The target is a kinase from Actinomycetes.

Target sequence: MAESGSTVVLMCGLPGAGKTTHALGLERQGYVRLSIDEEVWRRLGGQDAGLVLEPAAYDALKETVRAEQRLQLVELIRAGRDVVVDYSFWSRAAREDYKTLITHHGARWRLLHLKADRPTLEHRLHHRSRTRGPNSVTVPEPLLTRYLAGFEEPAGEGEEVLHQPPFGSAGSDLDHLD

Starting minibinder: MNVRDFLTEEQLEKLRSMGFTEFFLRNAEYDEERGGYNLTVELYKDDDNDPDSAIYAYVFVPAR

Structure prediction before any mutation:
Amino acid sequence: MAESGSTVVLMCGLPGAGKTTHALGLERQGYVRLSIDEEVWRRLGGQDAGLVLEPAAYDALKETVRAEQRLQLVELIRAGRDVVVDYSFWSRAAREDYKTLITHHGARWRLLHLKADRPTLEHRLHHRSRTRGPNSVTVPEPLLTRYLAGFEEPAGEGEEVLHQPPFGSAGSDLDHLD
Amino acid sequence: MNVRDFLTEEQLEKLRSMGFTEFFLRNAEYDEERGGYNLTVELYKDDDNDPDSAIYAYVFVPAR
Repeated sequence: MAESGSTVVLMCGLPGAGKTTHALGLERQGYVRLSIDEEVWRRLGGQDAGLVLEPAAYDALKETVRAEQRLQLVELIRAGRDVVVDYSFWSRAAREDYKTLITHHGARWRLLHLKADRPTLEHRLHHRSRTRGPNSVTVPEPLLTRYLAGFEEPAGEGEEVLHQPPFGSAGSDLDHLD
Repeated sequence: MNVRDFLTEEQLEKLRSMGFTEFFLRNAEYDEERGGYNLTVELYKDDDNDPDSAIYAYVFVPAR
């Protein structure tokens, strides 16, 4: 078979590291962007899945979308399209699985590990929570600690590390979405 | 405060039966009209360390 010219970018990193901002940049350059949460949102007519679906239905829809996007990835490779898979890719097993799928279908992969320092991650997660104000309550369990414990940081996996600007540098606060 | 303190045993058991065993409070916002807090809870399955599989639940809790 003729080799596909497709490049598939796998986004990898903690929430708040800037994965979606980077992936949107690739989309503007002609990459097809695959995002589970964005597709769920689109299928629900722009509604928040957690507000309109029971947990079991929400979970099932995410799993359905993930499975369909895996098939879509293969179709896009066969069509010669460049793709960015805008997931978090926390597990080494998931990263290896997608690399195998991509090379099996004749495309090249890039694994982009977006790293941000802890103050930057804390800032973006705090901004997302919007818990400060006269009516706020103290959040008793920091999400960042959970994320750091669950993330299998890539090492020796052929990753490209993209160091994000430190918190407080020009443009860093407002340029990073998730 | 632990998000489990705001869920009933029935709610917790139902979520666990679907495989959600880890519950993290993401946000708590006071709602003056209802007199309580709107909680956003992230739900993870025990063997799933992938946030791409996590879902969100919203719970209202009256102020005490």

All structures and binding effects here are computed, and none is measured.

## Mutant 1: M18Q, T40I, Y58H

Binder M18, in the helix, touches target P55 and A56, while T40 has no steady partner. Binder Y58, in strand 3, hydrogen-bonds to target D48 and lies against G50 and L51.

This variant is predicted to behave as an improved binder and becomes the working design. Q18 hydrogen-bonds to the target's A56 backbone, H58 keeps the tyrosine's partners and adds a backbone bond to target G50, and I40 makes no lasting contact. The added bonds may help, but no substitution can be credited alone.

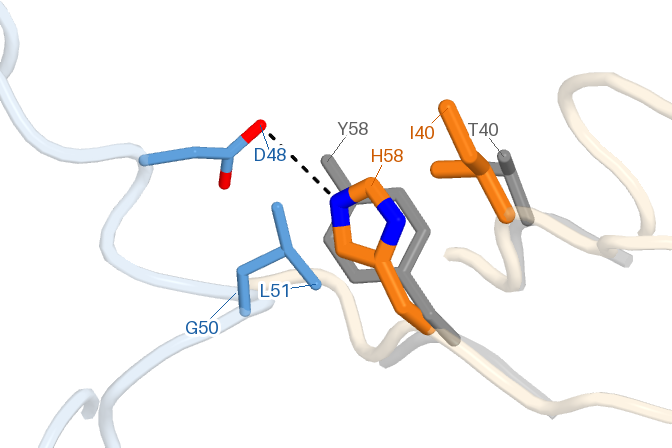
Y58H and T40I with target D48, G50 and L51, showing old side chains in gray, new ones in orange and target residues in blue. Only one of the repeated predictions is pictured each time, with dashes for its possible hydrogen bonds; the text follows the consensus of the predictions, so the two can differ.

## Mutant 2: L25F, R26H, P51L

In binder strand 1, L25 touches target P140, and R26 touches L143 near the like-charged R128. The binder's loop residue P51 rests on target W90.

Modelled with the target, the variant is seemingly a far weaker binder. No reliable pose emerges. Losing proline's rigidity may unsettle the loop, though the other substitutions could be responsible.

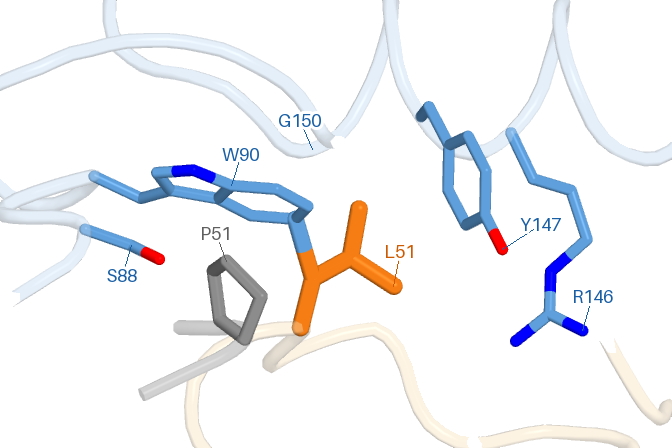
P51L with target S88, W90, R146, Y147 and G150.

## Mutant 3: M1L, A28T, A54E

Binder M1 and A28 both touch target V137, and the backbone of binder A54 hydrogen-bonds to target K62.

These substitutions likely disfavor complex formation strongly. The binding position is again uncertain. Glutamate may be too large for the alanine's place, but no contacts are available to test this.

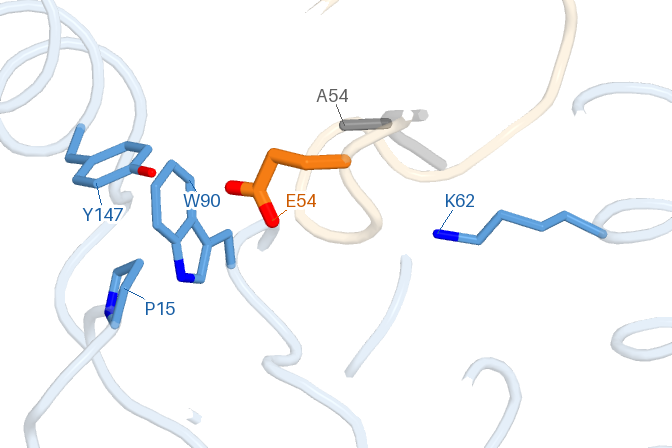
A54E laid onto the earlier design's pose, with target P15, K62, W90 and Y147.

## Mutant 4: L15S, R26L

Binder L15, in the helix, leans on target P55, and R26 meets target L143.

The variant is predicted to be a severely compromised binder. S15 only grazes target P55, and L26 scarcely reaches L143. Any relief from repulsion with target R128 is apparently outweighed by lost nonpolar contact.

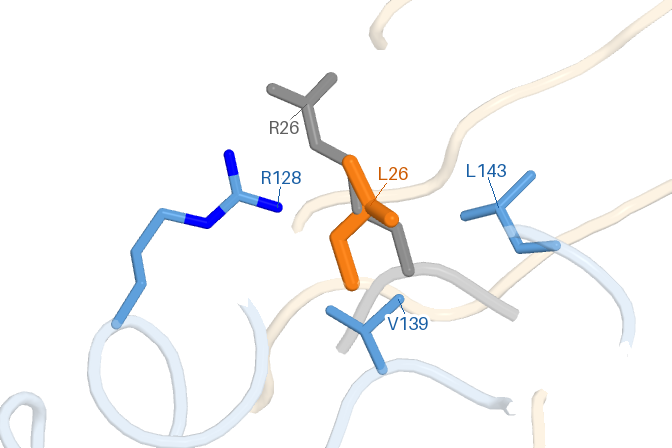
R26L with target R128, V139 and L143.

## Mutant 5: L25W

Binder L25 sits against target P140.

In the modelled complex, L25W seems no different as a binder, so the working design stays. The tryptophan reaches target V137 as well as P140, while binder Q18 loses its bond to target A56. The position apparently accommodates bulk without rewarding it.

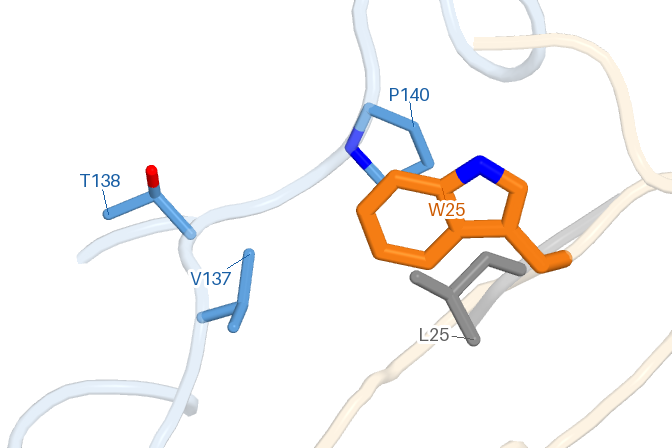
L25W with target V137, T138 and P140.

## Mutant 6: I55V

Binder I55, in strand 3, contacts P55, Y58, D59 and K62 along a target helix.

I55V likely favors complex formation and joins the working design. Valine touches only target Y58 and D59, so added contact cannot explain the gain. It retains the β-branching that suits a strand, and its smaller size may let the binder sit more comfortably against this helix.

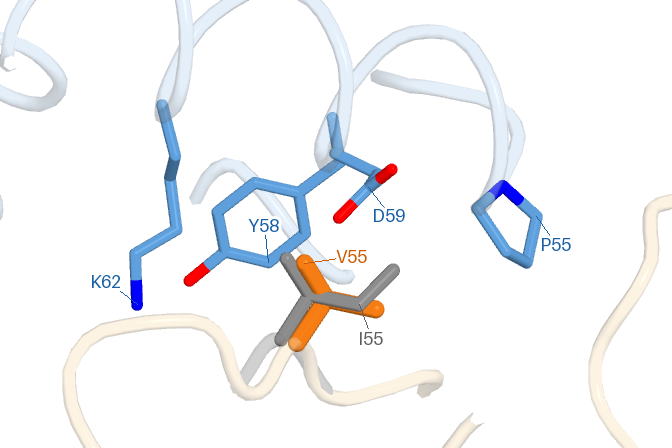
I55V with target P55, Y58, D59 and K62.

## Mutant 7: I40L, Y56F

Binder I40 has no steady target partner, and binder Y56 lies against target Y58.

The variant is expected to bind about as well as the working design and is set aside. F56 keeps the aromatic contact, and L40 remains unengaged. The tyrosine hydroxyl seems dispensable.

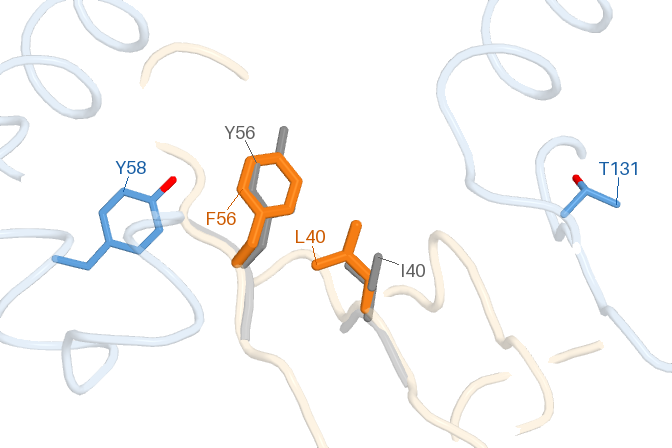
Y56F and I40L with target Y58 and T131.

## Mutant 8: L25D, E42L, D52H

Binder L25 now only brushes target P140, while E42 touches target L143 and hydrogen-bonds to Y147. Binder D52 bonds to the target's S88 side chain and S88 and F89 backbones, and through its own backbone to K62 and R66.

Modelled in complex, this variant appears to be a much weaker binder. H52 bonds to target D37 and K62 but loses the bonds to S88, F89 and R66. L42 gives up target Y147 for V137, and D25 remains peripheral. A small carboxylate suits a cluster of backbone amides, so losing D52 is a plausible cause, though not an isolated one.

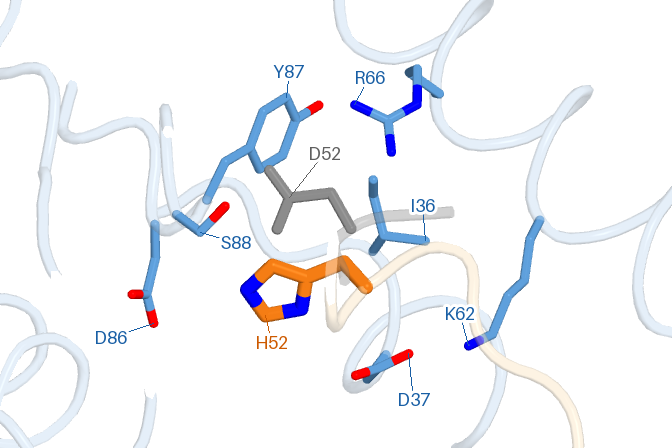
D52H with target D37, K62, R66, Y87 and S88.

## Mutant 9: K14R, D50N, H58Y

Binder K14 forms a salt bridge with target E54, and D50 skims target R66 and W90. Binder H58 engages target D48, G50 and L51.

Together these likely leave complex formation unaffected, and none is kept. R14 loses the bridge, N50 settles against target W90, and the restored tyrosine lacks only the backbone bond to G50. Either ring seems acceptable at binder position 58.

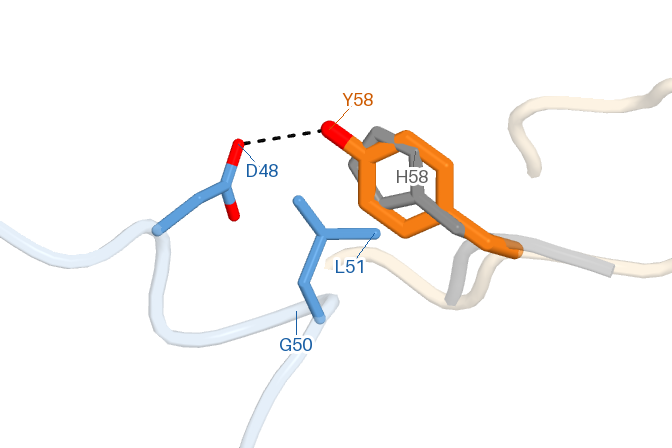
H58Y with target D48, G50 and L51.

## Mutant 10: D47E, N49V

In the binder's loop, D47 has no steady partner, and the N49 backbone hydrogen-bonds to target W90.

The variant is predicted to be an improved binder, and both substitutions enter the working design. V49 lies against target R146 and Y147. The backbone bond to target R146 passes from binder D48 to E47, and the one to W90 passes to binder D48. The loop seems to reseat, preserving its bonds while placing a nonpolar group beside an aromatic ring and the arginine's aliphatic stem.

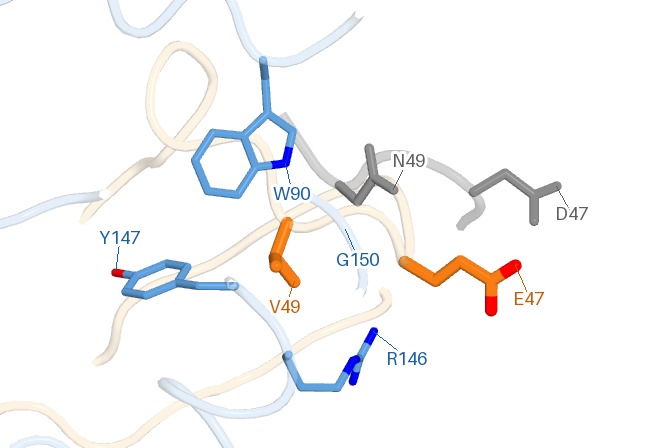
N49V and D47E with target W90, R146, Y147 and G150.

## Mutant 11: L15N, F20L

Binder L15 touches target P55, and F20 covers both P55 and A56.

The modelled variant is seemingly a far weaker binder. N15 hardly reaches target P55, L20 loses A56, and the binder's K14 salt bridge and Q18 and E42 hydrogen bonds disappear. As in mutant 4, a polar residue at position 15 probably covers the proline poorly, although neither mutant changes it alone.

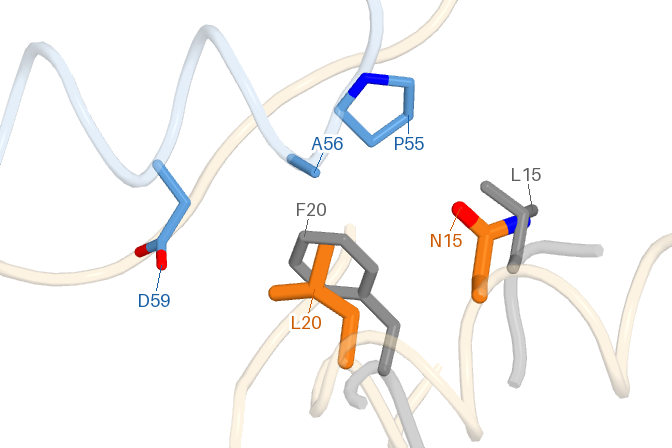
F20L and L15N with target P55, A56 and D59.

## Mutant 12: Y44H, D48P, Y56P

Binder Y44 grazes target Y147, the binder's D48 backbone bonds to target W90, and Y56 meets target Y58.

This combination likely disfavors complex formation. H44 contacts target Y147, P56 still touches Y58, and P48 meets G150, leaving the W90 bond to binder V49. Proline has no amide hydrogen and restricts the backbone, so it may distort the loop or strand 3.

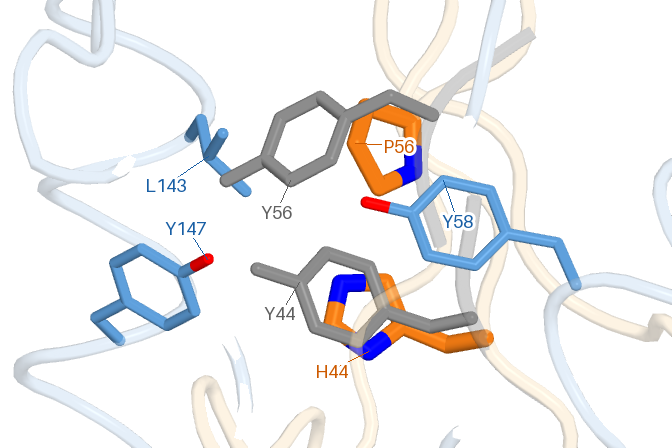
Y56P and Y44H with target Y58, L143 and Y147.

## Mutant 13: D50N

Binder D50 rests against target W90.

D50N is predicted to be equivalent to the working design and is not adopted. Asparagine makes the same contact, suggesting that size matters more here than charge.

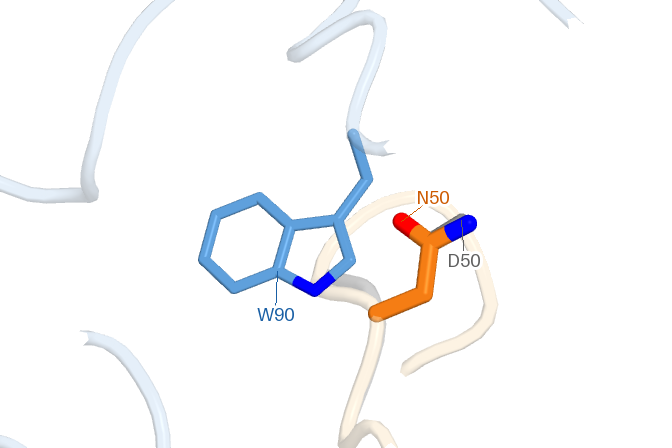
D50N with target W90.

## Mutant 14: E29R, V55L, H58Y

Binder E29 brushes target N135, and V55 contacts target P55, Y58 and D59. Binder H58 meets target D48, G50 and L51.

Modelled with the target, the variant seems a much weaker binder. R29 stays marginal, and the tyrosine keeps the histidine's contacts. L55 trades target P55 for K62, and binder Y56 loses target Y58. Since H58Y is tolerated in mutant 9 and valine outperforms isoleucine, the larger leucine is a reasonable suspect, though E29R is not cleared.

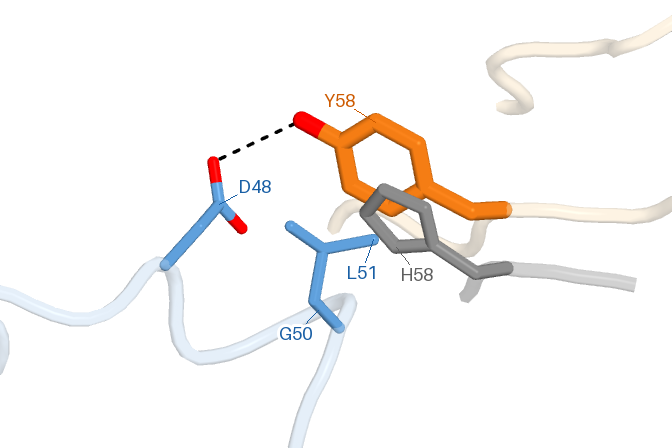
H58Y with target D48, G50 and L51.

## Mutant 15: K14R, D50N

Binder K14 pairs with target E54, and D50 touches target W90.

The pair likely leaves complex formation unaffected and is not retained. R14 holds the salt bridge this time, and N50 keeps its contact, as befits conservative substitutions.

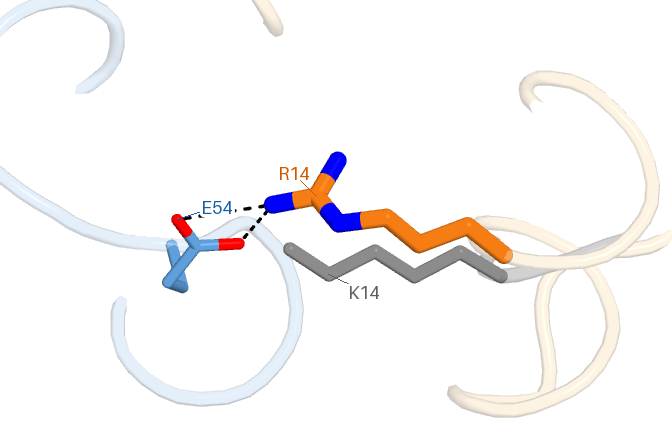
K14R with target E54.

## Mutant 16: K14E, E22D, A28R

Binder K14 and E22 form salt bridges with target E54 and R146, respectively. Binder A28 skims target N135 and V137.

The variant is expected to match the working design, which stands. D22 preserves its bridge, R28 just brushes target S136, and E14 has no steady partner. Tolerance of this charge reversal suggests that the bridge to target E54 contributes little.

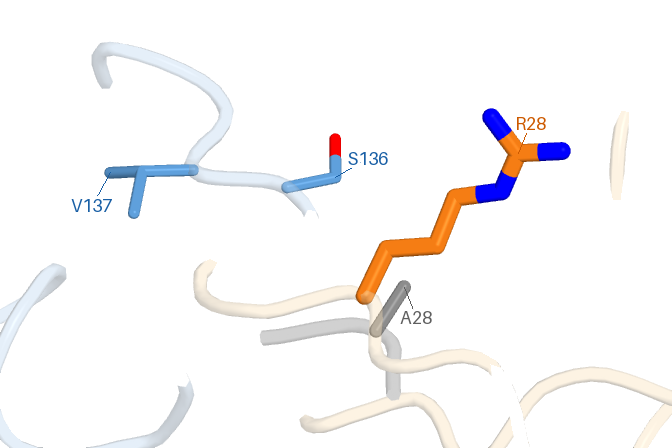
A28R with target S136 and V137.

## Mutant 17: D50Y

Binder D50 lies against target W90.

In the modelled complex, D50Y is seemingly a far weaker binder. Tyrosine leaves target W90 and only grazes R66. Binder E47 and D48 lose their backbone bonds to the target, and V49 loses target Y147. Since asparagine is tolerated, bulk rather than lost charge probably displaces the loop.

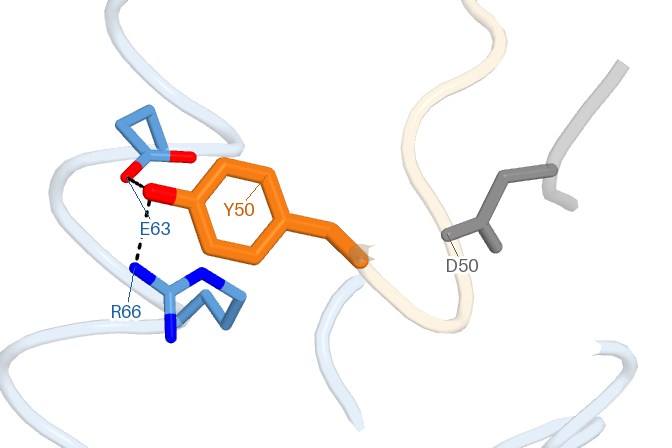
D50Y with target E63 and R66, the old binder laid onto the new pose.

## What this target wants

The best design is mutant 10, carrying M18Q, T40I, D47E, N49V, I55V and Y58H. It is predicted to bind far better than the starting sequence, with a confidently modelled interface.

Final sequence: MNVRDFLTEEQLEKLRSQGFTEFFLRNAEYDEERGGYNLIVELYKDEDVDPDSAVYAHVFVPAR

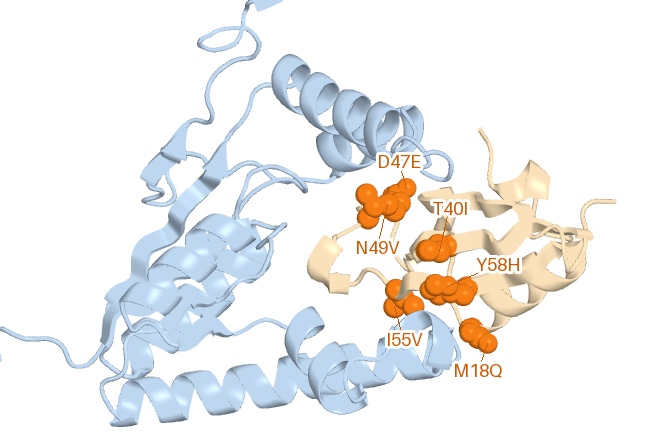
The final complex, with the target pale blue, the binder pale orange and side chains differing from the start as orange spheres.

The predictions favor a binder loop fitted closely around target W90, R146 and Y147: glutamate at 47 together with valine at 49, a small aspartate or asparagine at 50, and proline at 51. Binder D52 supplies a carboxylate for target S88 and F89, and E42 supplies one for Y147.

Along the target helix from P55 to K62, they favor compact valine at binder position 55, an aromatic ring at 56, and nonpolar L15 and F20 beside the hydrogen-bonding Q18. Histidine or tyrosine at binder position 58 serves target D48, G50 and L51, and an acid at 22 pairs with target R146. Binder position 14 tolerates either charge, and 25 accepts tryptophan.

The clearest thing to avoid is tyrosine at binder position 50. The predictions also argue against polar residues at 15, leucine at 55, glutamate at 54, prolines at 48 and 56, and replacing R26, P51 or D52, although each of these warnings rests on mutants with several substitutions.